Mutating an antibody Fv against the glutaredoxin-like protein NrdH

The target, a putative glutaredoxin-like protein NrdH from Mycoplasmatota: MSVIMITKDNCPQCNKLKMFLKLALNNKYEKDILIVNRETNTKEYEELTSKYQVLTLPAMIAGDEVLTKTEPSNVVNFLEKHIGKK

The starting antibody Fv: VH: QVQLPESGPRLVKPSETLSLTCSVSGESVSNSDYFWTWIRQHPGKGLEWIGNIYHSGNTNYSPSLKTRLTISIDTSKNQFYLRLNSATAADTAVYYCARLIARKLKGKWVFLGMDVWGQGTTVTVSS VL: DIVMTQSPLSLPVTPGEPASISCRSSQSVVTSDGVKLLDWYLQKPGQSPQLLIYLGWIPASGVPDRFSGSGSGTYFTLKISRVEAEDVGVYYCMQSRQIPLTFGQGTKVEIK

Structure prediction before any mutation:
Amino acid sequence: MSVIMITKDNCPQCNKLKMFLKLALNNKYEKDILIVNRETNTKEYEELTSKYQVLTLPAMIAGDEVLTKTEPSNVVNFLEKHIGKK
Amino acid sequence: QVQLPESGPRLVKPSETLSLTCSVSGESVSNSDYFWTWIRQHPGKGLEWIGNIYHSGNTNYSPSLKTRLTISIDTSKNQFYLRLNSATAADTAVYYCARLIARKLKGKWVFLGMDVWGQGTTVTVSS
Amino acid sequence: DIVMTQSPLSLPVTPGEPASISCRSSQSVVTSDGVKLLDWYLQKPGQSPQLLIYLGWIPASGVPDRFSGSGSGTYFTLKISRVEAEDVGVYYCMQSRQIPLTFGQGTKVEIK
């Protein structure tokens, strides 16, 4: 199962999450995460944020579950739950 | 569990070479995600970085110690080493080895902290 | 060399109260890609240092959530939301932006 990460340009918290995924997690989930960016994927962004009631960025989506508090431990728990431990 | 015990002589005479070994267990020193680091702490003082080494043999040295300093690694023994030539009383300290998390970002090393430390060994340089 | 200056150097605390330690660097420890090359370590009495925070804000494995790191550029802060007796010791910031890697002088946290 893949995870959708909702982002936008000029978003300090989005950049923190991206750096966490890249450096702290050593990119081990890179192929499991689909990035939907407001500026480059506008139609998909609008559909997903409306459907899942996403009010703050970044957010992560898997199935019918949404993560909006993207602190490190919450992100790891979310990825392990929906993708698995690596 | 990863462990990094330091070992070597506790007393070194002035002008002699200070030599220490870090024996790594629970992790391979050849793991490409890590550098292997020496840190020291003078009596009653803070922490001082000495240098580090990658499994390829590449080193980074503190400029203040570089002319006297050799750090080496033996991947077959899973050990890395500190040699500090021409010891003086100013080299009296607790010496730590530590594992340093490393990532390559756009061809450059980025360090993410020293997540495992040895217990430390006291070396006294005195007559 | 990047000089790391901590404040305060001594921090007496009462258990249950918040604590804050600052670290200032003589030049930026943030890369052009926004990577904050700043760690926090705790050395408890009689022990080796242990990693608390790396990349300026990420807690190391097993670190309680009462510890948090923030900051950018040349100014960083470690916060303890509710100090516990086990938190006593000397706290160090360290930069890895450039060789040599350098530590702050330490902040001693102790119970009043």
């Amino acid at each position: 199962m893949s995870v959708i990460m909702i982002t936008k340009d000029n978003c300090p918290q989005c950049n923190k999450l991206k750096m966490f995924l890249k450096l702290a997690l050593n990119n081990k989930y890179e192929k499991d995460i689909l990035i939907v960016n407001r500026e480059t994927n506008t139609k998909e962004y609008e559909e997903l944020t409306s459907k899942y009631q996403v009010l703050t960025l970044p957010a992560m989506i898997a199935g019918d579950e949404v993560l909006t508090k993207t602190e490190p431990s919450n992100v790891v728990n979310f990825l392990e739950k929906h993708i698995g431990k690596k | 569990q990863v462990q990094l015990p330091e070992s070597g002589p506790r007393l070194v005479k002035p002008s002699e070479t200070l030599s220490l070994t870090c024996s790594v267990s629970g992790e391979s020193v050849s793991n490409s995600d890590y550098f292997w680091t020496w840190i020291r702490q003078h009596p009653g003082k803070g922490l001082e970085w000495i240098g580090n080494i990658y499994h390829s043999g590449n080193t980074n040295y503190s400029p203040s110690l570089k002319t006297r300093l050799t750090i080496s690694i033996d991947t077959s023994k899973n050990q890395f080493y500190l040699r500090l030539n021409s010891a003086t009383a100013a080299d009296t300290a607790v010496y730590y080895c530590a594992r340093l998390i490393a990532r390559k970002l756009k061809g450059k090393w980025v360090f993410l902290g020293m997540d495992v430390w040895g217990q430390g060994t006291t070396v006294t340089v005195s007559s | 060399d990047i000089v790391m200056t901590q404040s305060p150097l001594s921090l007496p605390v009462t258990p249950g109260e918040p604590a804050s330690i600052s670290c200032r660097s003589s030049q930026s420890v943030v890369t052009s890609d926004g990577v904050k090359l700043l760690d926090w370590y705790l050395q408890k009495p009689g022990q080796s240092p242990q990693l608390l925070i790396y990349l300026g804000w990420i807690p190391a494995s097993g670190v309680p959530d009462r510890f948090s790191g923030s900051g950018s550029g040349t100014y960083f802060t470690l916060k303890i939301s509710r100090v516990e007796a086990e938190d006593v010791g000397v706290y160090y910031c360290m930069q890895s932006r450039q060789i040599p890697l350098t530590f702050g002088q330490g902040t001693k946290v102790e119970i009043k």

The site centred on a helical stretch of the target, where M19, F20, L23 and A24 offered a greasy surface among the polar N15, K16 and K22. It also took in L17, the helical P72 and the loop residues N26, T70 and E71. Target residues carry no prefix here, while H: and L: mark the antibody's heavy and light chains, each numbered sequentially rather than by an antibody scheme.

At the start, CDR-H3 placed H:R103 against L23 and N26, H:L105 against K22, and H:L112 against L23. In the light chain, L:V35 and L:L55 also met L23, and the framework residue L:Y54 lay on A24. L:W57 and L:I58 of CDR-L2 covered F20 and P72, with the tryptophan also reaching K16.

All structures and binding effects described here were predicted by computer, not measured in a laboratory. Each variant was made from, and compared with, the best design so far, called the parent.

1. With H:D33N and H:R103Q in place, the binder was predicted to fall far short of the parent. H:D33, in CDR-H1, had only grazed N26, whereas H:R103 had packed against L23 and N26 and hydrogen-bonded to both N26 and the L23 backbone. The variant had no reliable pose. Glutamine is shorter than arginine and uncharged, so it may have been unable to keep those bonds.

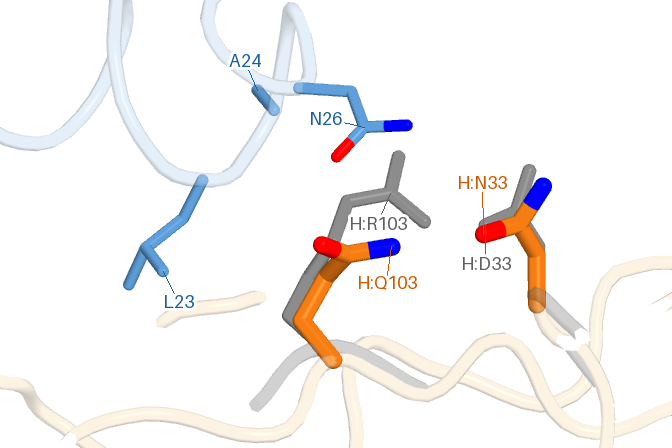
H:R103Q and H:D33N near L23, A24 and N26, overlaid on the parent's pose, with old side chains gray, new ones orange and target residues blue. Each close-up shows one of several predicted models, with close polar atoms joined by dashes; the text counts only contacts that most of the models share.

2. Under H:R103Q and L:D33F, the computed affinity dropped steeply. L:D33, in CDR-L1, had brushed M19, which a phenylalanine could in principle suit. However, no convincing complex emerged to show such packing. The arginine replacement shared with the first variant was the likelier cause.

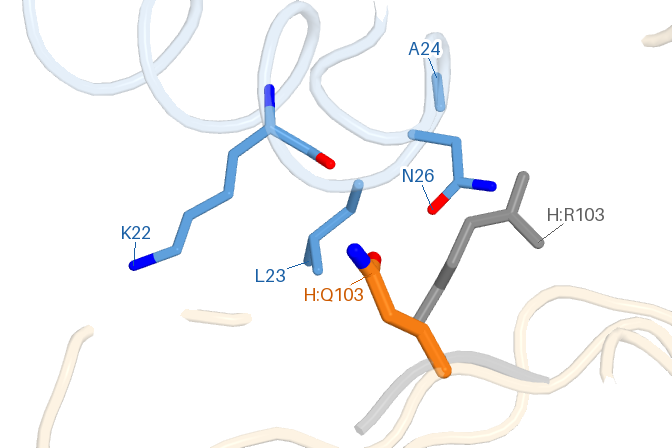
H:R103Q near K22, L23, A24 and N26, overlaid on the parent's pose.

3. H:R103Q with L:G34E made predicted binding much weaker, and the binder's placement was again uncertain. L:G34, in CDR-L1, had no regular contact to lose, although replacing a glycine can strain a loop. The same failure with different companion mutations pointed increasingly to H:R103Q.

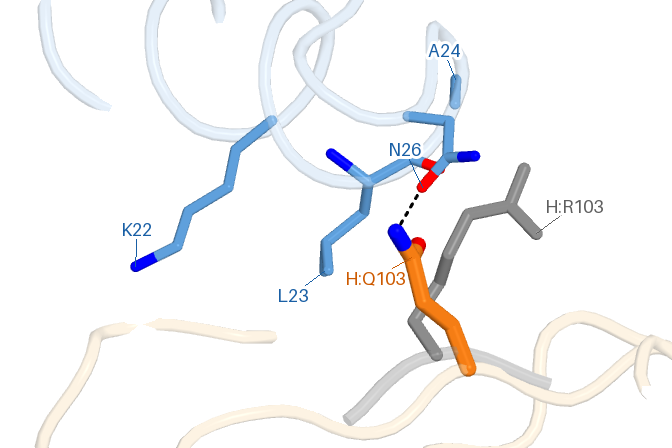
H:R103Q with target residues K22, L23, A24 and N26.

4. The modelled interface for H:R103K with L:D33A was likely far worse than the parent's. Alanine replaced a residue that only skimmed M19, and lysine kept the positive charge at H:103, yet no dependable pose resulted. Charge alone may not have sufficed: arginine's flat guanidinium group can donate hydrogen bonds from several nitrogens, whereas lysine ends in a single amine.

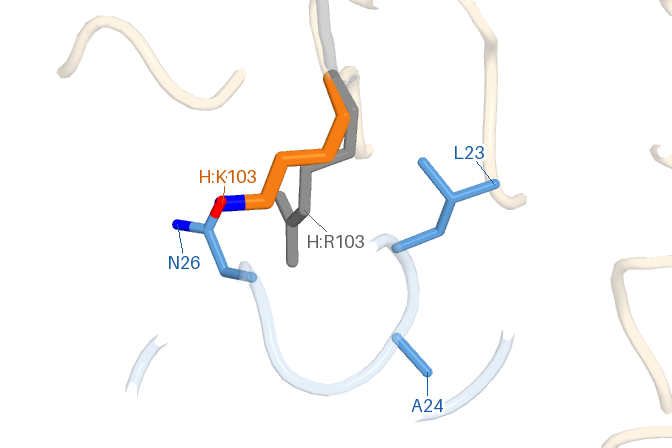
H:R103K near L23, A24 and N26, overlaid on the parent's pose.

5. Carrying H:R103Q and H:K106D, the binder performed far below the parent in the prediction. It adopted a different pose, with H:Q103 resting on M19 and K22 and the arginine's hydrogen bonds gone. H:K106, in CDR-H3, had made no lasting contact. Its replacement packed on N10 and hydrogen-bonded to N15 and the N10 backbone, but sat close to the like charge of D9. These new contacts evidently did not compensate for the original arrangement.

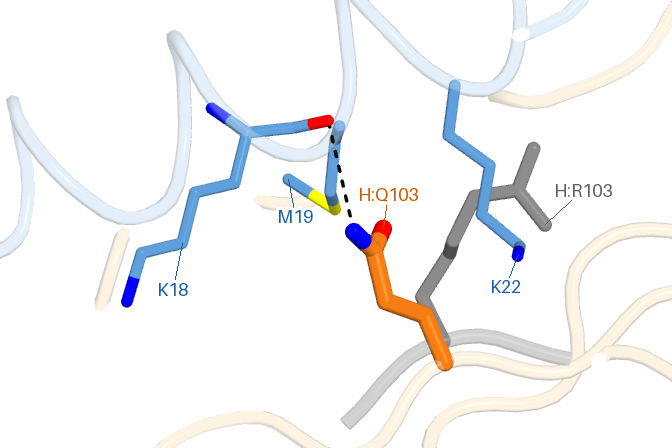
H:R103Q near K18, M19 and K22, with the parent laid onto the variant's pose.

6. Under H:L112Q alone, the expected affinity moved downward. This CDR-H3 position lay against L23 both before and after, so the contact survived while its chemistry changed. A polar amide was probably a poorer neighbour for the target's leucine than another leucine had been.

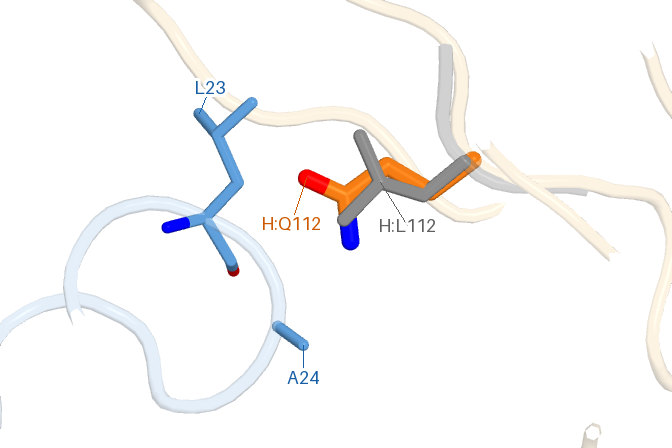
H:L112Q beside L23 and A24.

7. H:R103S with H:V110T weakened modelled binding severely, leaving no trustworthy pose. H:V110, in CDR-H3, had not engaged the target consistently, and threonine is close to valine in shape. Serine is much shorter than arginine and presumably could not bridge L23 and N26. The starting design remained the parent.

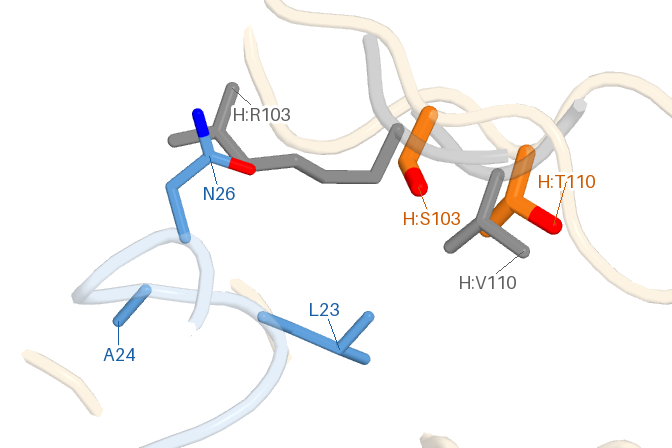
H:R103S and H:V110T with L23, A24 and N26, overlaid on the parent's pose.

8. The predicted interface for H:I101P with L:R97L was likely better than the parent's, and both mutations were carried forward. Neither position, in CDR-H3 and CDR-L3 respectively, held a steady target contact before or after. Elsewhere, L:V35 gained packing on M19 while H:L112 lost its contact with L23. Proline may have restrained the long heavy-chain loop, but the contacts did not explain the gain or show which mutation supplied it.

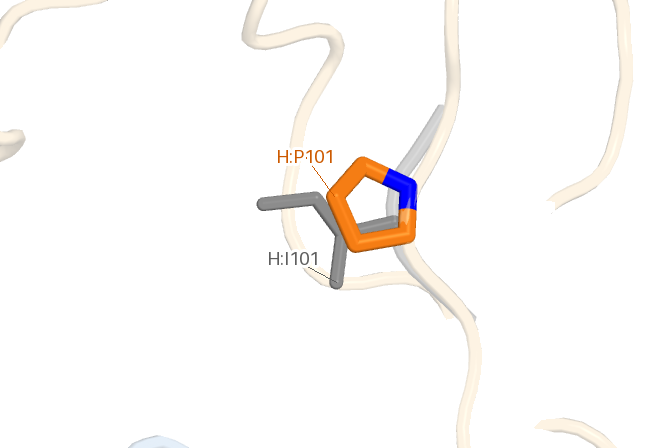
H:I101P, with no target residue close enough to be drawn.

9. With H:R103W and L:L55K, the binder was expected to do far worse than its parent. Both original residues had lain against L23, and the variant could not be placed with confidence. Tryptophan offered bulk but little of arginine's hydrogen-bonding capacity, while lysine brought a charge to a hydrophobic contact in CDR-L2. Either could have been damaging.

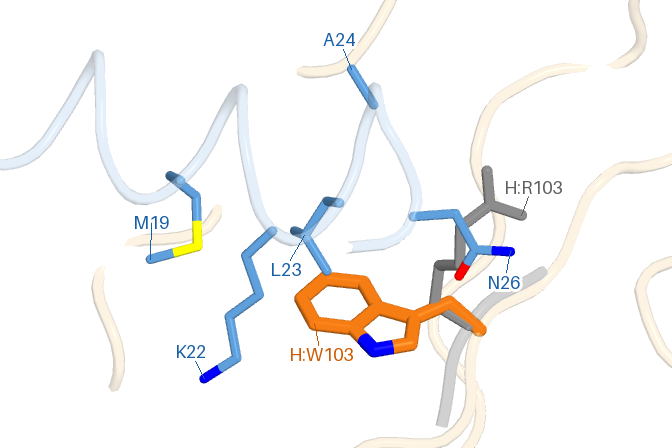
H:R103W near M19, K22, L23, A24 and N26, overlaid on the parent's pose.

10. Under H:Y54D and H:R103Q, the predicted affinity fell sharply, and no credible pose was found. H:Y54, in CDR-H2, had no persistent contact with the target. Losing the arginine's bonds to L23 and N26 was again the simpler explanation, this time in a different parent.

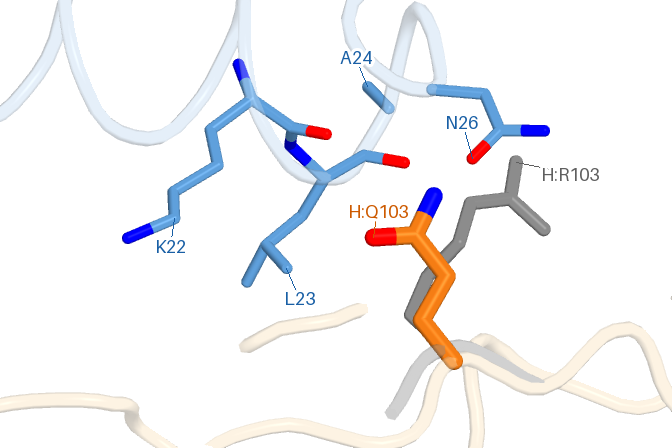
H:R103Q near K22, L23, A24 and N26, overlaid on the parent's pose.

11. L:P59Y made computed binding weaker. The CDR-L2 proline had lightly touched P72, while the tyrosine found no stable contact despite its larger ring. Proline also restricts the backbone, so it may have helped to position the neighbouring L:W57 and L:I58 over F20.

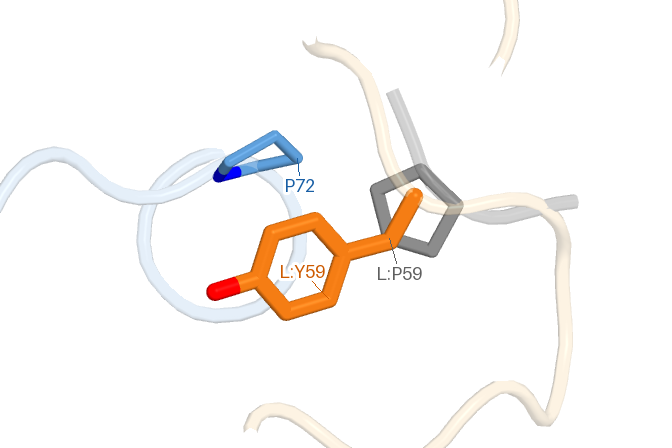
L:P59Y with target residue P72.

12. The modelled interface for H:L105F likely improved on the parent's, and this variant became the new parent. Leucine had reached only K22, but phenylalanine packed on M19, K22 and L23. Its broad ring plausibly covered both hydrophobic side chains along with the carbon stem of the lysine. L:V35 lost its contact with M19, apparently an affordable trade. As a lone mutation, H:L105F could be credited with the gain.

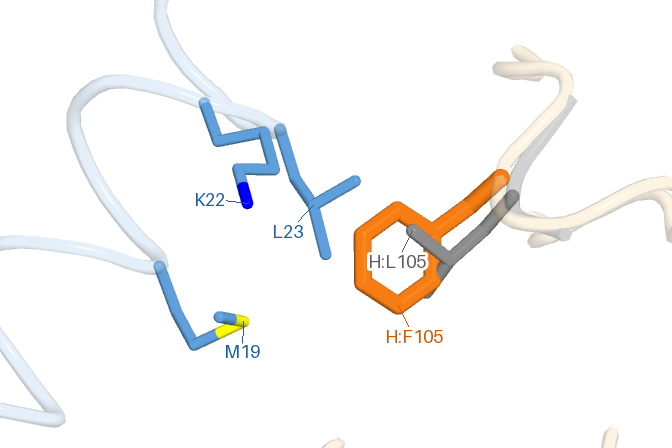
H:L105F beside M19, K22 and L23.

13. With H:R103K and H:F105R in place, the binder was predicted to underperform the parent badly, and its pose was unresolved. In this parent, H:R103 had hydrogen-bonded to the A24 backbone as well as to the L23 backbone and N26. Lysine probably could not sustain that network. At H:105, arginine replaced the ring covering M19 and L23 and may have been repelled by K22.

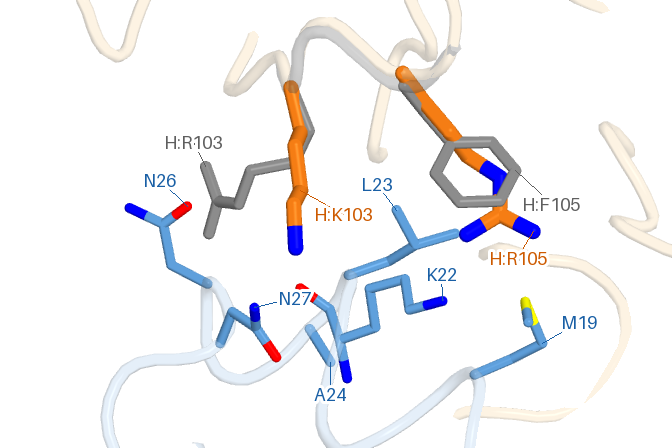
H:R103K and H:F105R near M19, K22, L23, A24, N26 and N27, overlaid on the parent's pose.

14. Under H:R103Y, the computed affinity declined steeply, with no well-defined complex. This variant changed the arginine and nothing else, showing that a substitution here was enough to unsettle the predicted interface. Tyrosine's rigid ring and lone hydroxyl presumably could not reproduce the bonds to N26 and the backbone of L23 and A24.

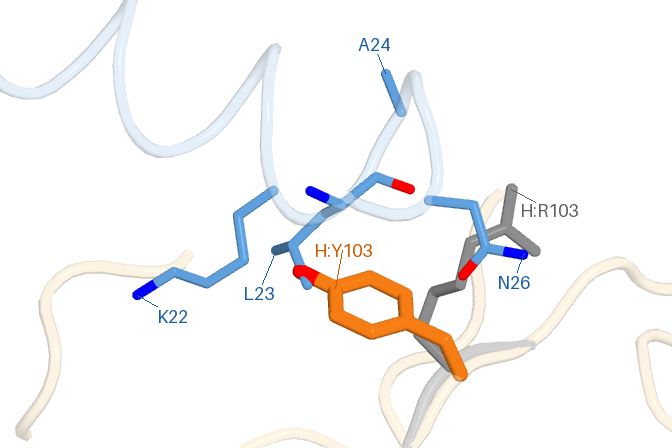
H:R103Y near K22, L23, A24 and N26, overlaid on the parent's pose.

15. H:F105L with L:L97R, both returns to starting residues, made predicted binding much weaker. Leucine at H:105 kept K22 but gave up M19 and L23, mirroring variant 12. L:97 had no steady target contact as either residue. The size of the loss hinted that L:L97 helped indirectly, although it was never tested alone.

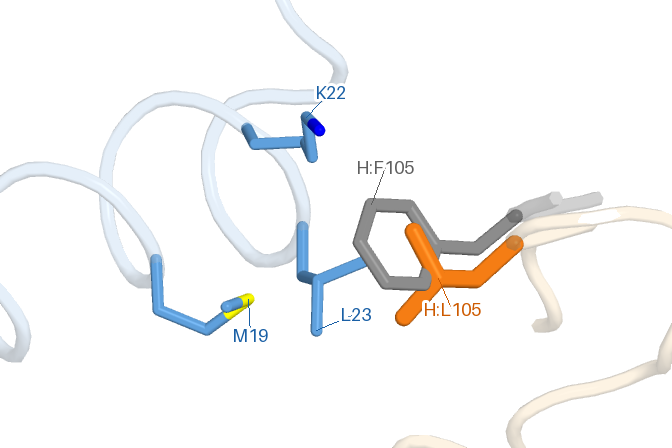
H:F105L beside M19, K22 and L23.

16. The computed interface for H:D33L with H:R103Y was likely far poorer than the parent's. Leucine replaced an aspartate at the fringe of N26, and once again no reliable pose appeared. Since H:R103Y had done much the same alone, this showed only that H:D33L did not rescue it.

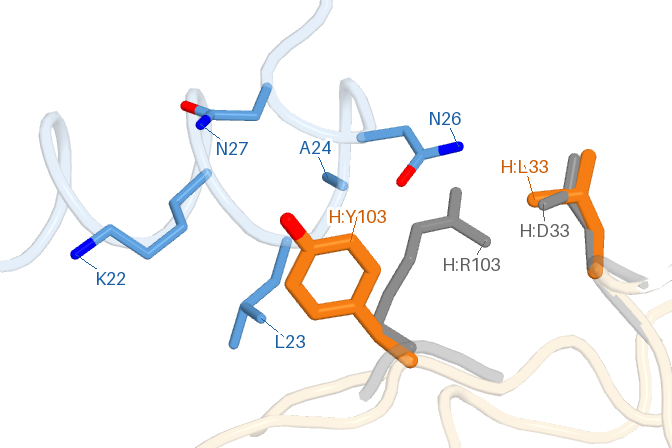
H:R103Y and H:D33L near K22, L23, A24, N26 and N27, overlaid on the parent's pose.

17. With L:K36M and L:I58V, the binder was predicted to outperform the parent, and both mutations were kept. L:K36, in CDR-L1, had made no regular contact, whereas methionine packed on K16, perhaps because a neutral chain could approach where another lysine would be repelled. The smaller L:V58 retained F20 and regained P72, which isoleucine had touched in the starting design but not in the parent. L:V35 returned to M19 and L:W57 reached E71, while L:L55 lost L23. The contributions of the two mutations could not be separated.

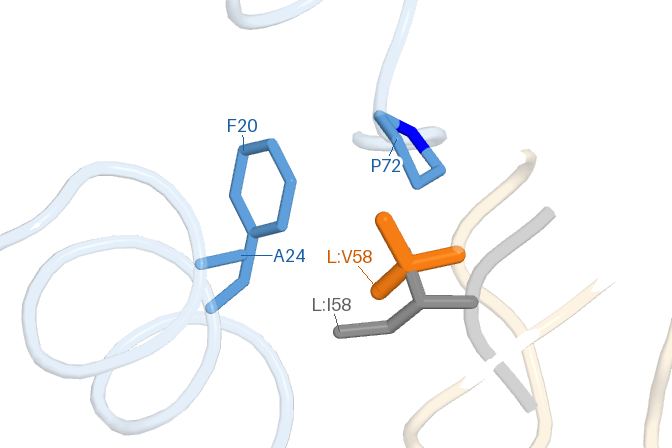
L:I58V beside F20, A24 and P72.

Variant 17 was the best design overall, carrying H:I101P, H:L105F, L:K36M, L:I58V and L:R97L. Its interface was modelled with confidence, and its predicted binding was far better than that of the starting design.

The final sequence: VH: QVQLPESGPRLVKPSETLSLTCSVSGESVSNSDYFWTWIRQHPGKGLEWIGNIYHSGNTNYSPSLKTRLTISIDTSKNQFYLRLNSATAADTAVYYCARLPARKFKGKWVFLGMDVWGQGTTVTVSS VL: DIVMTQSPLSLPVTPGEPASISCRSSQSVVTSDGVMLLDWYLQKPGQSPQLLIYLGWVPASGVPDRFSGSGSGTYFTLKISRVEAEDVGVYYCMQSLQIPLTFGQGTKVEIK

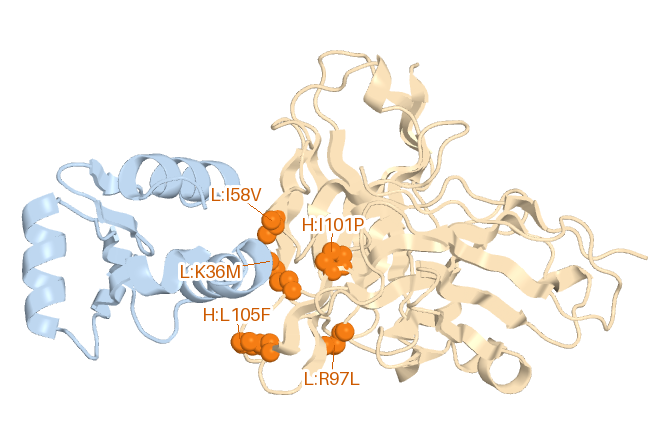
The whole final complex, with the target pale blue, the binder pale orange and side chains that differ from the start as orange spheres.

Against this target, the predictions favored a polar anchor beside a broad hydrophobic contact. The anchor was arginine at H:103, bonded to N26 and the L23 backbone. Every variant with glutamine, lysine, serine, tryptophan or tyrosine there fared far worse, although only tyrosine was tried alone. Around M19, K22 and L23, the models preferred phenylalanine to leucine at H:105, supported by nonpolar side chains at H:112 and L:35, with L:Y54 on A24.

Across K16, F20, E71 and P72, the favored design used the broad ring of L:W57, the compact L:V58 and L:P59, and a neutral methionine at L:36. H:P101 and L:L97 were worth keeping as a pair, though their role remained unexplained. The predictions argued against replacing H:R103, putting polar or charged side chains on the L23 patch, and exchanging L:P59 for a bulky tyrosine.